The target is an RES family NAD+ phosphorylase from an unclassified Synechococcus, and the sequence used may be one domain of the protein. The site is made mostly of loops, with a short helical segment and a strand residue near the C-terminus.

Target sequence: MSTGHRIWRIATQGPSWQADDLSGLGAAQDPGRWNSLGVPVVYTSGSIALACLETLVHISGDLSLPLQRWLVEIDIPLEHWQQRTILQPEDCSGWSACPPEPPSCAWGSQWLASRRALLAQVPSVIIPEEANLLINPGHPACNLLQPTVVRRWTYDTRLI

Starting binder, an 87-residue minibinder: DYLEELIREQSEEYGLDDEEEYQVEFAVKLLRRVLGKEGFESASADELEEFLDMVLEKAAEYDYEFSENVIDAMRRVLALILERRRQ

Folding the sequences together gives this model.
């Protein structure tokens, strides 16, 4: 029996949000590669290991230490997994720039505004053979998701 | 690594549990990463205290407070790092 597809996020908590928050407001205030300032999105990864690496590359630029972090599992209904937008790298020239440049931010923000799908699969700059998943908080199906806080997340300090 | 040994010793001294020891180790290792190897080994007492203050301020933005024992252990580890330079 198909149980859908599982994606992952290593999340923080704060005064106005829980680790399982899917509003995307954090990214709206501090944009990533695929969204513009003011545009909500939830960043997730296709594996726990990739989620770990994605958060680690930002640690030295963000003094959010030693904050409690949480491993969050998000089960995507099969229908929405099958209907996800898949960005091929050749369709967004300049997507891998470091720091991020307008092509990836523009693509992501346009996709978010379209509401055409719950999920977009985008390439990872860290591990190009793998993918990150964008969840659109503005898509009607987002309110059907039931994220699960699996456990407290701690990094192996040898990675630091 | 003398840092890991130092942290373990002070964790035992302050009676820290595994989570608290992790917090101390992570904070000290991040400081070393942020400053780089040479910056970390030459940092003044004022610079180390300023870093700790920034860590505490950032944690407060996330509505998180370290226990008093963790804060005391962090400060003690930093003080011992400074003293080690004199040997």
């Amino acid at each position: 029996m198909s149980t859908g597809h599982r994606i992952w996020r290593i999340a923080t908590q704060g005064p106005s949000w829980q680790a399982d928050d899917l509003s995307g407001l954090g990214a709206a205030q501090d944009p990533g590669r695929w969204n513009s300032l003011g545009v909500p999105v939830v960043y997730t990864s296709g594996s726990i290991a990739l989620a770990c690496l994605e958060t680690l590359v930002h640690i030295s630029g963000d003094l959010s230490l030693p904050l409690q972090r949480w491993l969050v599992e998000i089960d995507i209904p099969l229908e929405h997994w099958q209907q996800r937008t898949i960005l091929q790298p050749e369709d967004c020239s300049g997507w891998s720039a470091c720091p991020p440049e307008p092509p990836s931010c523009a693509w992501g923000s346009q996709w978010l505004a379209s509401r055409r799908a719950l999920l977009a699969q985008v390439p990872s700059v860290i591990i190009p053979e793998e993918a990150n998943l964008l969840i659109n908080p503005g898509h009607p199906a987002c309110n059907l998701l039931q994220p699960t806080v699996v456990r407290r997340w701690t990094y192996d300090t040898r990675l630091i | 690594d003398y840092l890991e040994e130092l942290i373990r010793e002070q964790s035992e001294e302050y009676g820290l549990d595994d989570e608290e020891e992790y917090q101390v180790e992570f904070a000290v290792k991040l400081l070393r990463r942020v400053l780089g190897k040479e910056g970390f080994e030459s940092a003044s007492a004022d610079e180390l205290e300023e870093f700790l203050d920034m860590v505490l301020e950032k944690a407060a933005e996330y509505d998180y407070e370290f226990s008093e024992n963790v804060i005391d252990a962090m400060r003690r580890v930093l003080a011992l790092i400074l003293e080690r330079r004199r040997q």

On the target, the site comprises a loop from T12 to W17, a largely hydrophobic loop from I59 to Q68, and the stretch from R152 to I160. The binder meets it with helix 2 (including positions 19 to 34), helix 4 and the loop that follows. All structures and effects on binding described here are computed, and none has been tested experimentally. Each design mutates the best binder so far, termed the parent, and is compared with it.

In the first design, E19V with F66Y appears strongly detrimental to predicted binding. In the parent, binder E19 forms a salt bridge with target R152, and binder F66 only grazes target P66. Valine cannot pair with arginine, while tyrosine adds a hydroxyl to the ring. The variant cannot be placed reliably on the target, so its contacts are unknown and the loss cannot be assigned to either mutation. The starting binder remains the parent.

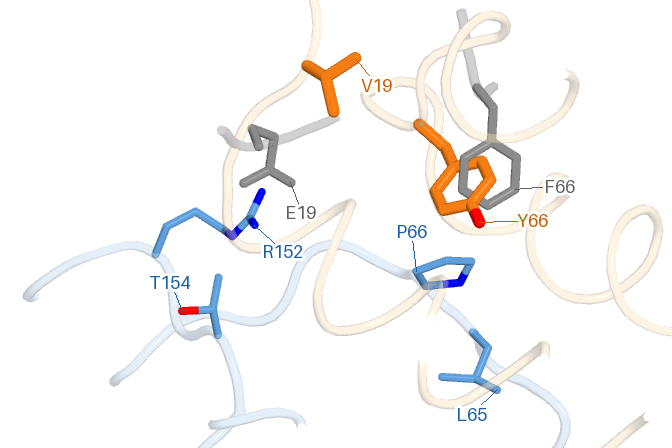
E19V and F66Y laid onto the parent's pose near target P66 and R152, with old side chains in gray, new ones in orange and target residues in blue. Only one of the repeated predictions is pictured each time, with dashes for its possible hydrogen bonds; the text follows the consensus of the predictions, so the two can differ.

E25R, in helix 2, brings predicted binding down relative to the parent. The glutamate both touches target T157 and hydrogen-bonds to it, whereas the arginine keeps only the touch. A carboxylate is a good acceptor for a threonine hydroxyl, and replacing it with a positively charged donor probably accounts for the loss. E25 is retained.

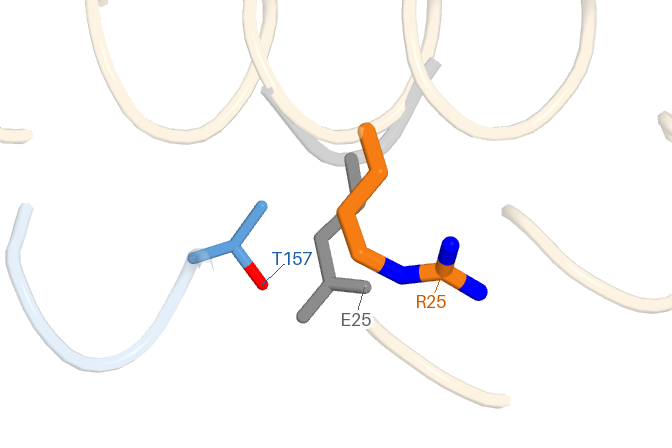
E25R beside target T157.

Against the parent, the F26M variant wins on predicted affinity. Binder F26, in helix 2, lies against target L65, P66, Y155 and I160. Methionine keeps L65, P66 and I160, and in this model exchanges Y155 for T157. Binder K29 shifts its hydrogen bond to the backbone of target T157, and binder R33 gains one to the backbone of target L159, although binder Y64 loses touch with target Q68. A flexible hydrophobic chain may fit this surface better than a rigid ring, letting the helix settle against the target backbone. F26M is carried forward.

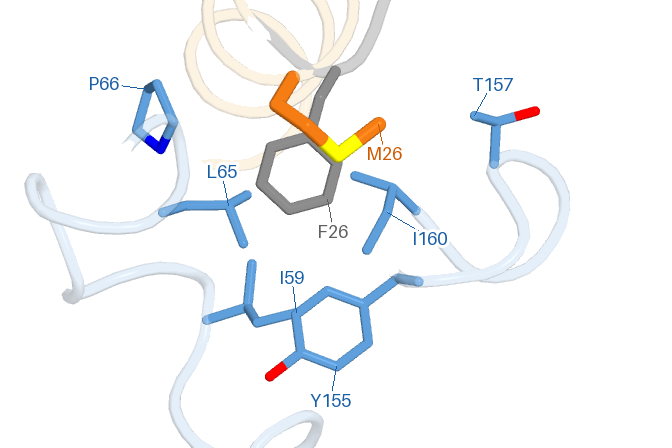
F26M among target L65, P66, Y155, T157 and I160.

Together, V34M and F66Y are predicted to make the binder hold the target more tightly. Binder V34 scarcely reaches target S60, but the longer methionine extends to target G61 and L63. Tyrosine at binder position 66 rests on target P66 and L67, as phenylalanine does in this parent, and binder L30 picks up target D62. The added nonpolar contact from M34 is a plausible source of the gain, though neither mutation is tested alone. F66Y is evidently tolerated here, which casts suspicion on E19V in the first design. Both V34M and F66Y join the parent.

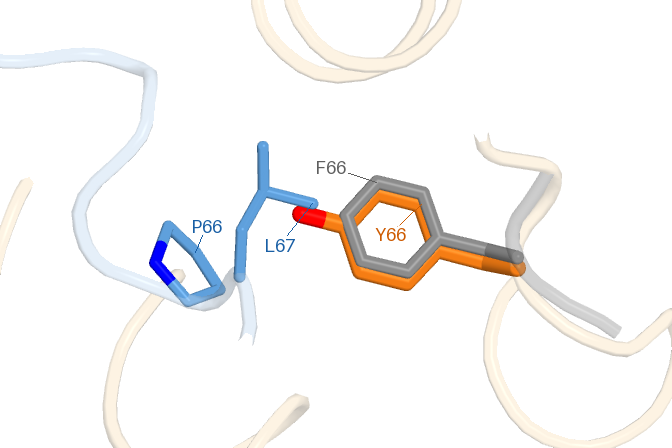
F66Y next to target P66 and L67.

It would seem that A27T, V55I and Y64Q together leave predicted affinity higher. Binder position 27 remains at the fringe of target P66. In helix 4, the larger I55 closes on target L63, which valine hardly reached. In the binder loop, Y64 touched only target L67, while Q64 keeps that contact, adds target Q68, and hydrogen-bonds to the backbone of target Q13 and Q68. An amide can both donate and accept, which suits exposed loop backbone. These gains presumably outweigh the lost contacts of binder L30 with target D62 and binder R33 with target I160. All three mutations are carried forward, with their individual shares unresolved.

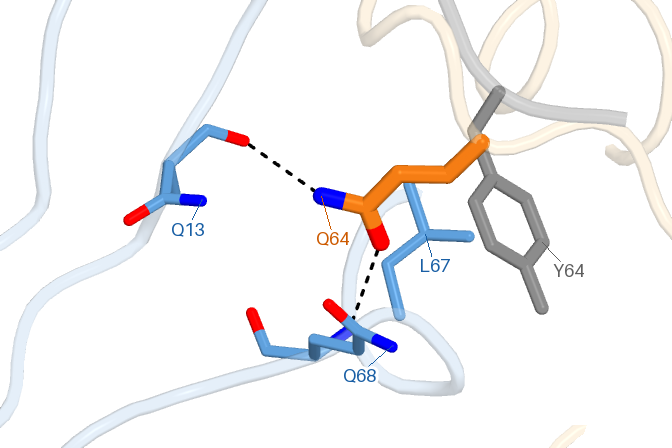
Y64Q with target Q13, L67 and Q68.

With Y22D introduced, the predicted affinity of the binder falls sharply. Binder Y22, in helix 2, lies across target T154 and T157 and hydrogen-bonds to the backbone of target Y155. The short, charged aspartate keeps only T157. Binder M26 also loses target Y155, and binder R33 loses target I59, suggesting that the tyrosine helps seat the whole helix. The parent is unchanged.

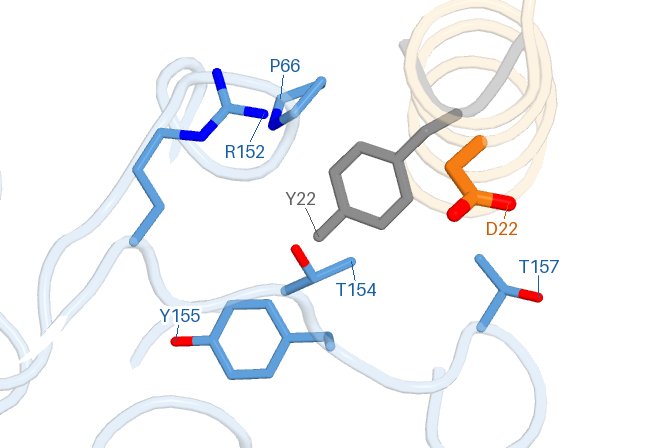
Y22D near target T154, Y155 and T157.

The combination of Y22D, E25D and L30R appears highly detrimental to modeled binding. Neither aspartate holds a persistent contact, so the hydrogen bonds from binder Y22 and E25 to target Y155 and T157 are gone. Binder L30 had rested on target L63 and L65. In an altered pose, R30 keeps L65, forms a salt bridge with target D62 and hydrogen-bonds to target S64. These new polar contacts do not rescue the design. Since Y22D is already very costly alone, the effects of the other two mutations remain uncertain, and none is kept.

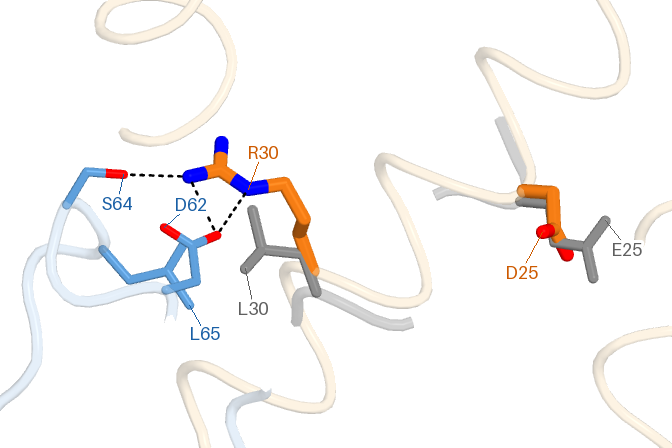
L30R and E25D, with the old binder laid onto the new pose and target D62, S64 and L65 shown.

Y66I, in the binder loop, moves predicted binding down from the parent's level. The tyrosine covers target P66 and L67, while isoleucine makes no lasting contact with the target. Binder Q64 also loses its hydrogen bond to the backbone of target Q13. New contacts from binder R33 to target I160 and binder I55 to target P66 do not compensate. Both phenylalanine and tyrosine can reach this patch, so the length and flat face of a ring seem to matter more than hydrophobicity alone. Y66 stays.

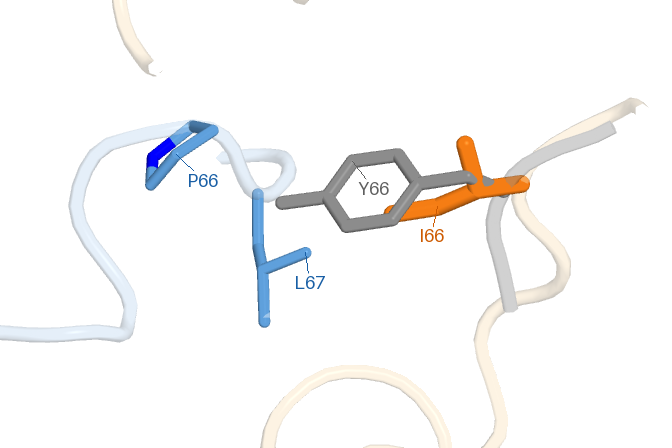
Y66I beside target P66 and L67.

Against the parent, the Q64I variant loses on computed affinity. Isoleucine still touches target L67 but loses target Q68, and it has no polar group to replace the glutamine's hydrogen bonds to the backbone of target Q13 and Q68. Binder M26 also loses target Y155. The result supports the view that the amide contributes to binding, and Q64 is retained.

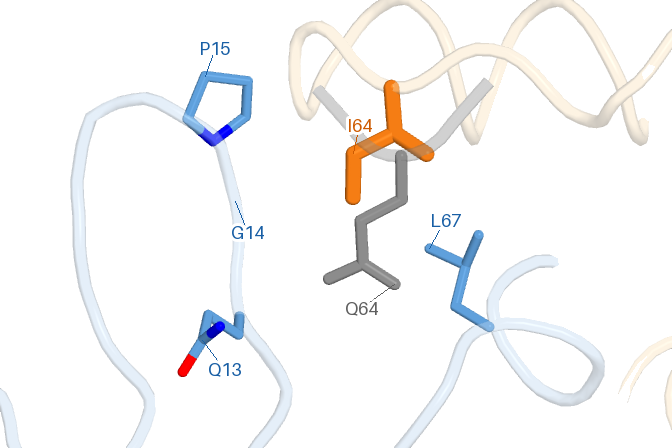
Q64I near target Q13, G14, P15 and L67, with the old binder laid onto the new pose.

Put simply, Y22Q is expected to make the binder grip the target far less tightly. Glutamine preserves the hydrogen bond to the backbone of target Y155 but gives up the ring's contacts with target T154 and T157. Farther away, binder R33, I55 and K58 lose target I59, L63 and S64, respectively. The hydrogen bond alone is therefore insufficient. Taken with Y22D, this points to the broad aromatic surface as the feature that the smaller side chains cannot replace. The mutation is discarded.

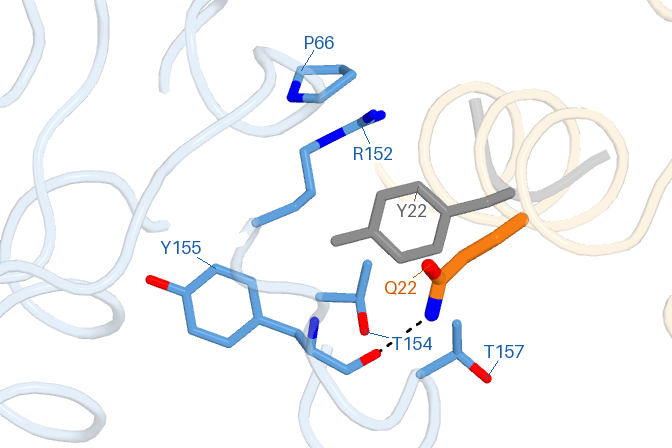
Y22Q near target T154, Y155 and T157.

It would seem that E19D with E25V leaves predicted affinity lower. Binder D19, though shorter than glutamate, keeps the salt bridge with target R152. Binder V25 touches target T157 without hydrogen-bonding to it, as the arginine did earlier. Binder R33 loses a hydrogen bond to the backbone of target I160, while binder K29 and L30 gain contacts with target T157 and D62. The missing acceptor at position 25 is a likely cause, but a cost from E19D cannot be excluded. Both glutamates stay.

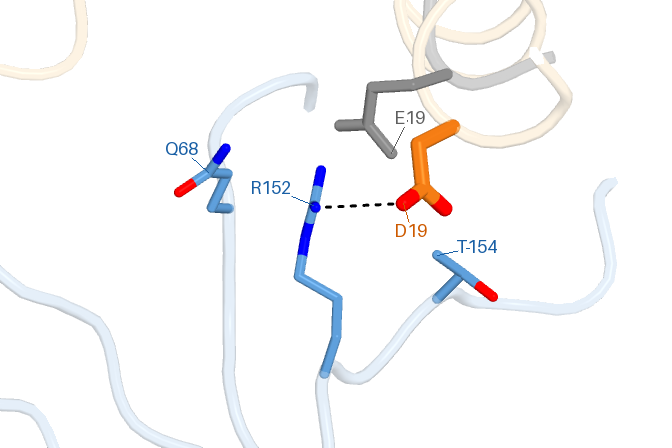
E19D with target Q68, R152 and T154.

With M34E, M54S and Q64M introduced, modeled affinity drops steeply. Binder E34 trades the methionine's nonpolar contact with target L63 for a hydrogen bond to the backbone of target G61. Binder position 54 is marginal to target L63 before and after. Binder M64 still lies against target L67 and Q68 but lacks the glutamine's backbone hydrogen bonds. Binder Y66 also comes away from target P66 and L67, although binder L30 gains P66. The losses may add up, and no single mutation can be blamed. The parent stands.

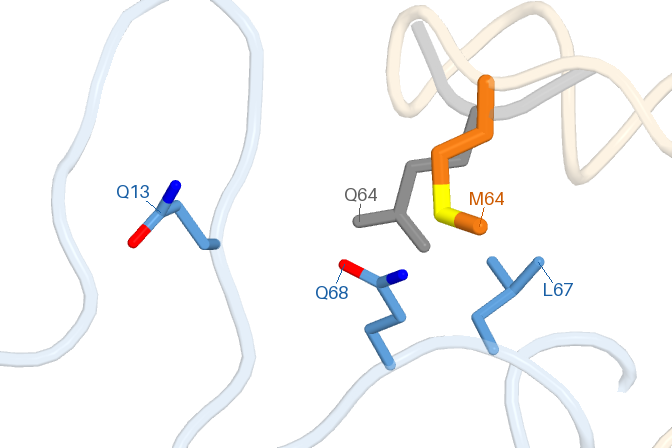
Q64M with target Q13, L67 and Q68.

Q23N appears detrimental to predicted binding. This helix 2 residue only brushes target P66 as either glutamine or asparagine, so its own contacts do not explain the result. Elsewhere, binder Y66 loses target P66 and L67, while binder E19 gains a hydrogen bond to target Q68 and binder L30 gains target I59 and P66. The effect may be indirect, perhaps because asparagine is less favorable in a helix. Q23 is kept.

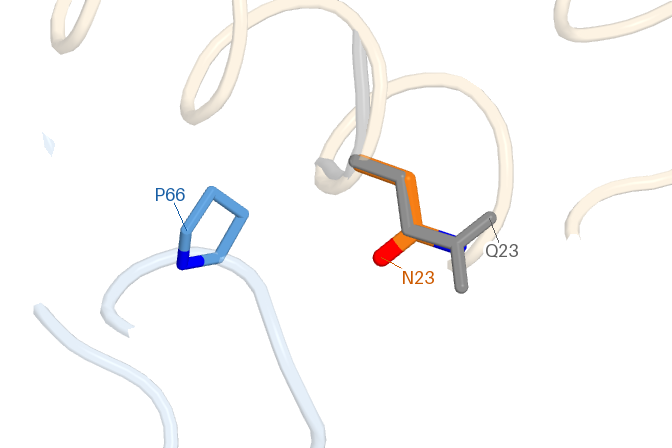
Q23N beside target P66.

L30I with Q64Y sends predicted binding far below that of the parent. Binder I30 keeps target L65 but exchanges L63 for P66. Restoring tyrosine at binder position 64 leaves only the contact with target L67, removing the hydrogen bonds to target Q13 and Q68. Binder Y66 loses target P66, and new contacts from binder E19, Y22 and K29 to target Q68, Y155 and T157, respectively, do not make up the difference. The outcome fits the other replacements of Q64, although L30I may share the cost. Neither is adopted.

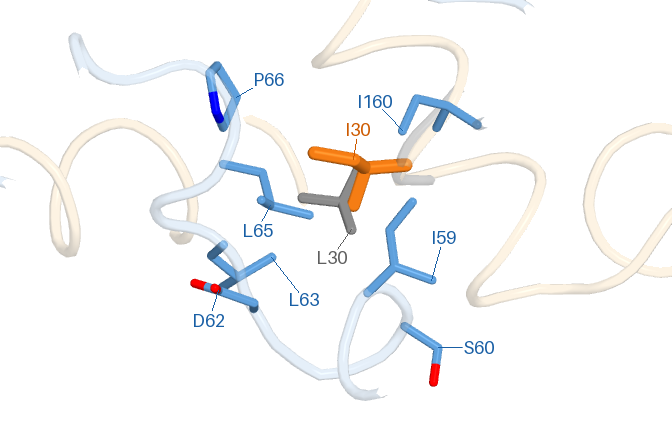
L30I among target I59, L63, L65, P66 and I160.

Against the parent, the M26L variant loses on predicted affinity. In this parent, binder M26 spans target L65, P66, Y155, T157 and I160. Leucine keeps L65, P66 and I160 but misses Y155 and T157. Since phenylalanine also fares worse than methionine, the position seems to favor a long, unbranched chain that can adapt to both sides of the site. M26 remains.

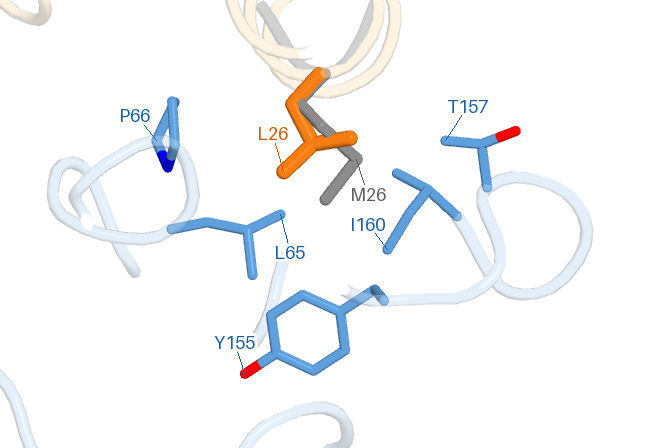
M26L among target L65, P66, Y155, T157 and I160.

The pair L30I and M34F is predicted to loosen the binder's hold on the target. Binder I30 leaves target L63 and touches I59, L65, P66 and I160, while binder F34 keeps target L63 and adds G61. Despite these broader local contacts, binder R33, Y62 and Y66 lose target I59, S64 and P66, respectively. A beta-branched residue and a rigid ring one helical turn apart may shift the binder at the expense of the wider interface, but their effects are not separated. L30 and M34 are retained.

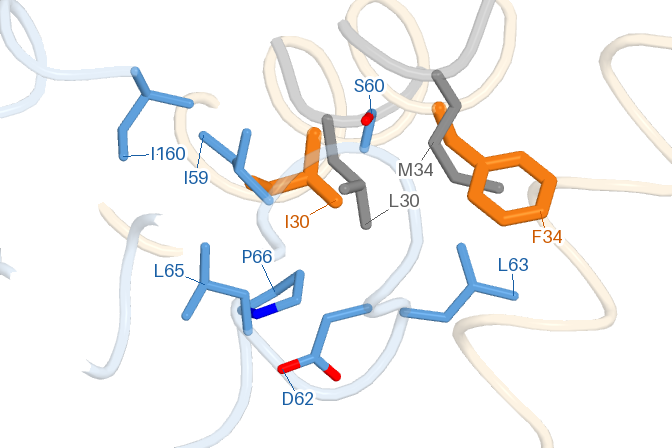
L30I and M34F, with target I59, L63, L65, P66 and I160 shown.

It would seem that M26G, K58V and Y62F together leave predicted affinity much lower. Glycine removes the binder side chain that bridges the target's L65 loop and C-terminal stretch, and it tends to destabilize helices. In helix 4, valine shortens the lysine that lay along target L63 and S64, and phenylalanine removes the hydroxyl from the tyrosine that met target T12, W17, S64 and L67. The modeling yields no dependable arrangement of the complex, so the new contacts are unknown. M26G is a reasonable suspect, though it is not isolated, and the parent is kept.

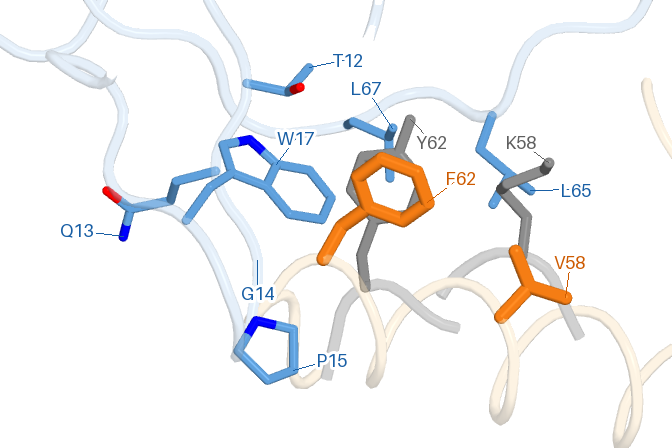
Y62F and K58V, with target T12, W17, L65 and L67 shown.

The best binder overall is the fifth design, which carries F26M, A27T, V34M, V55I, Y64Q and F66Y. Its predicted binding is far better than that of the start, and its interface is modeled with confidence.

Final sequence: DYLEELIREQSEEYGLDDEEEYQVEMTVKLLRRMLGKEGFESASADELEEFLDMILEKAAEYDQEYSENVIDAMRRVLALILERRRQ

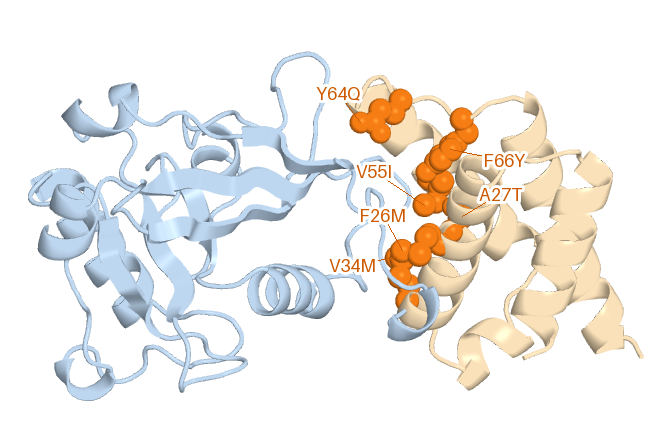
The final complex, with the target in pale blue, the binder in pale orange and side chains that differ from the start as orange spheres.

The predictions favor a binder whose helix 2 ties the target's C-terminal stretch to its hydrophobic loop. The clearest preferences are tyrosine at binder position 22, against target T154, Y155 and T157, and flexible methionine at 26, between target L65, P66 and I160. Glutamate at 25 supplies a hydrogen bond to target T157, and an acidic residue at 19 pairs with target R152. Binder K29 and R33 bond to the target backbone from T157 to I160, although neither is varied.

Around target L63, the favored design places nonpolar L30, M34 and I55 alongside the chain of K58, with binder Y62 reaching toward target W17. Support for these choices comes only from combined mutations. In the binder loop, the predictions favor glutamine at 64 for the backbone of target Q13 and Q68, and an aromatic ring at 66 over target P66 and L67. They disfavor smaller polar residues at 22, loss of the glutamate at 25, leucine or phenylalanine at 26, hydrophobic replacements at 64, isoleucine at 66 and asparagine at 23. In these models, extra local contacts are a poor trade when they come with the loss of established ones elsewhere.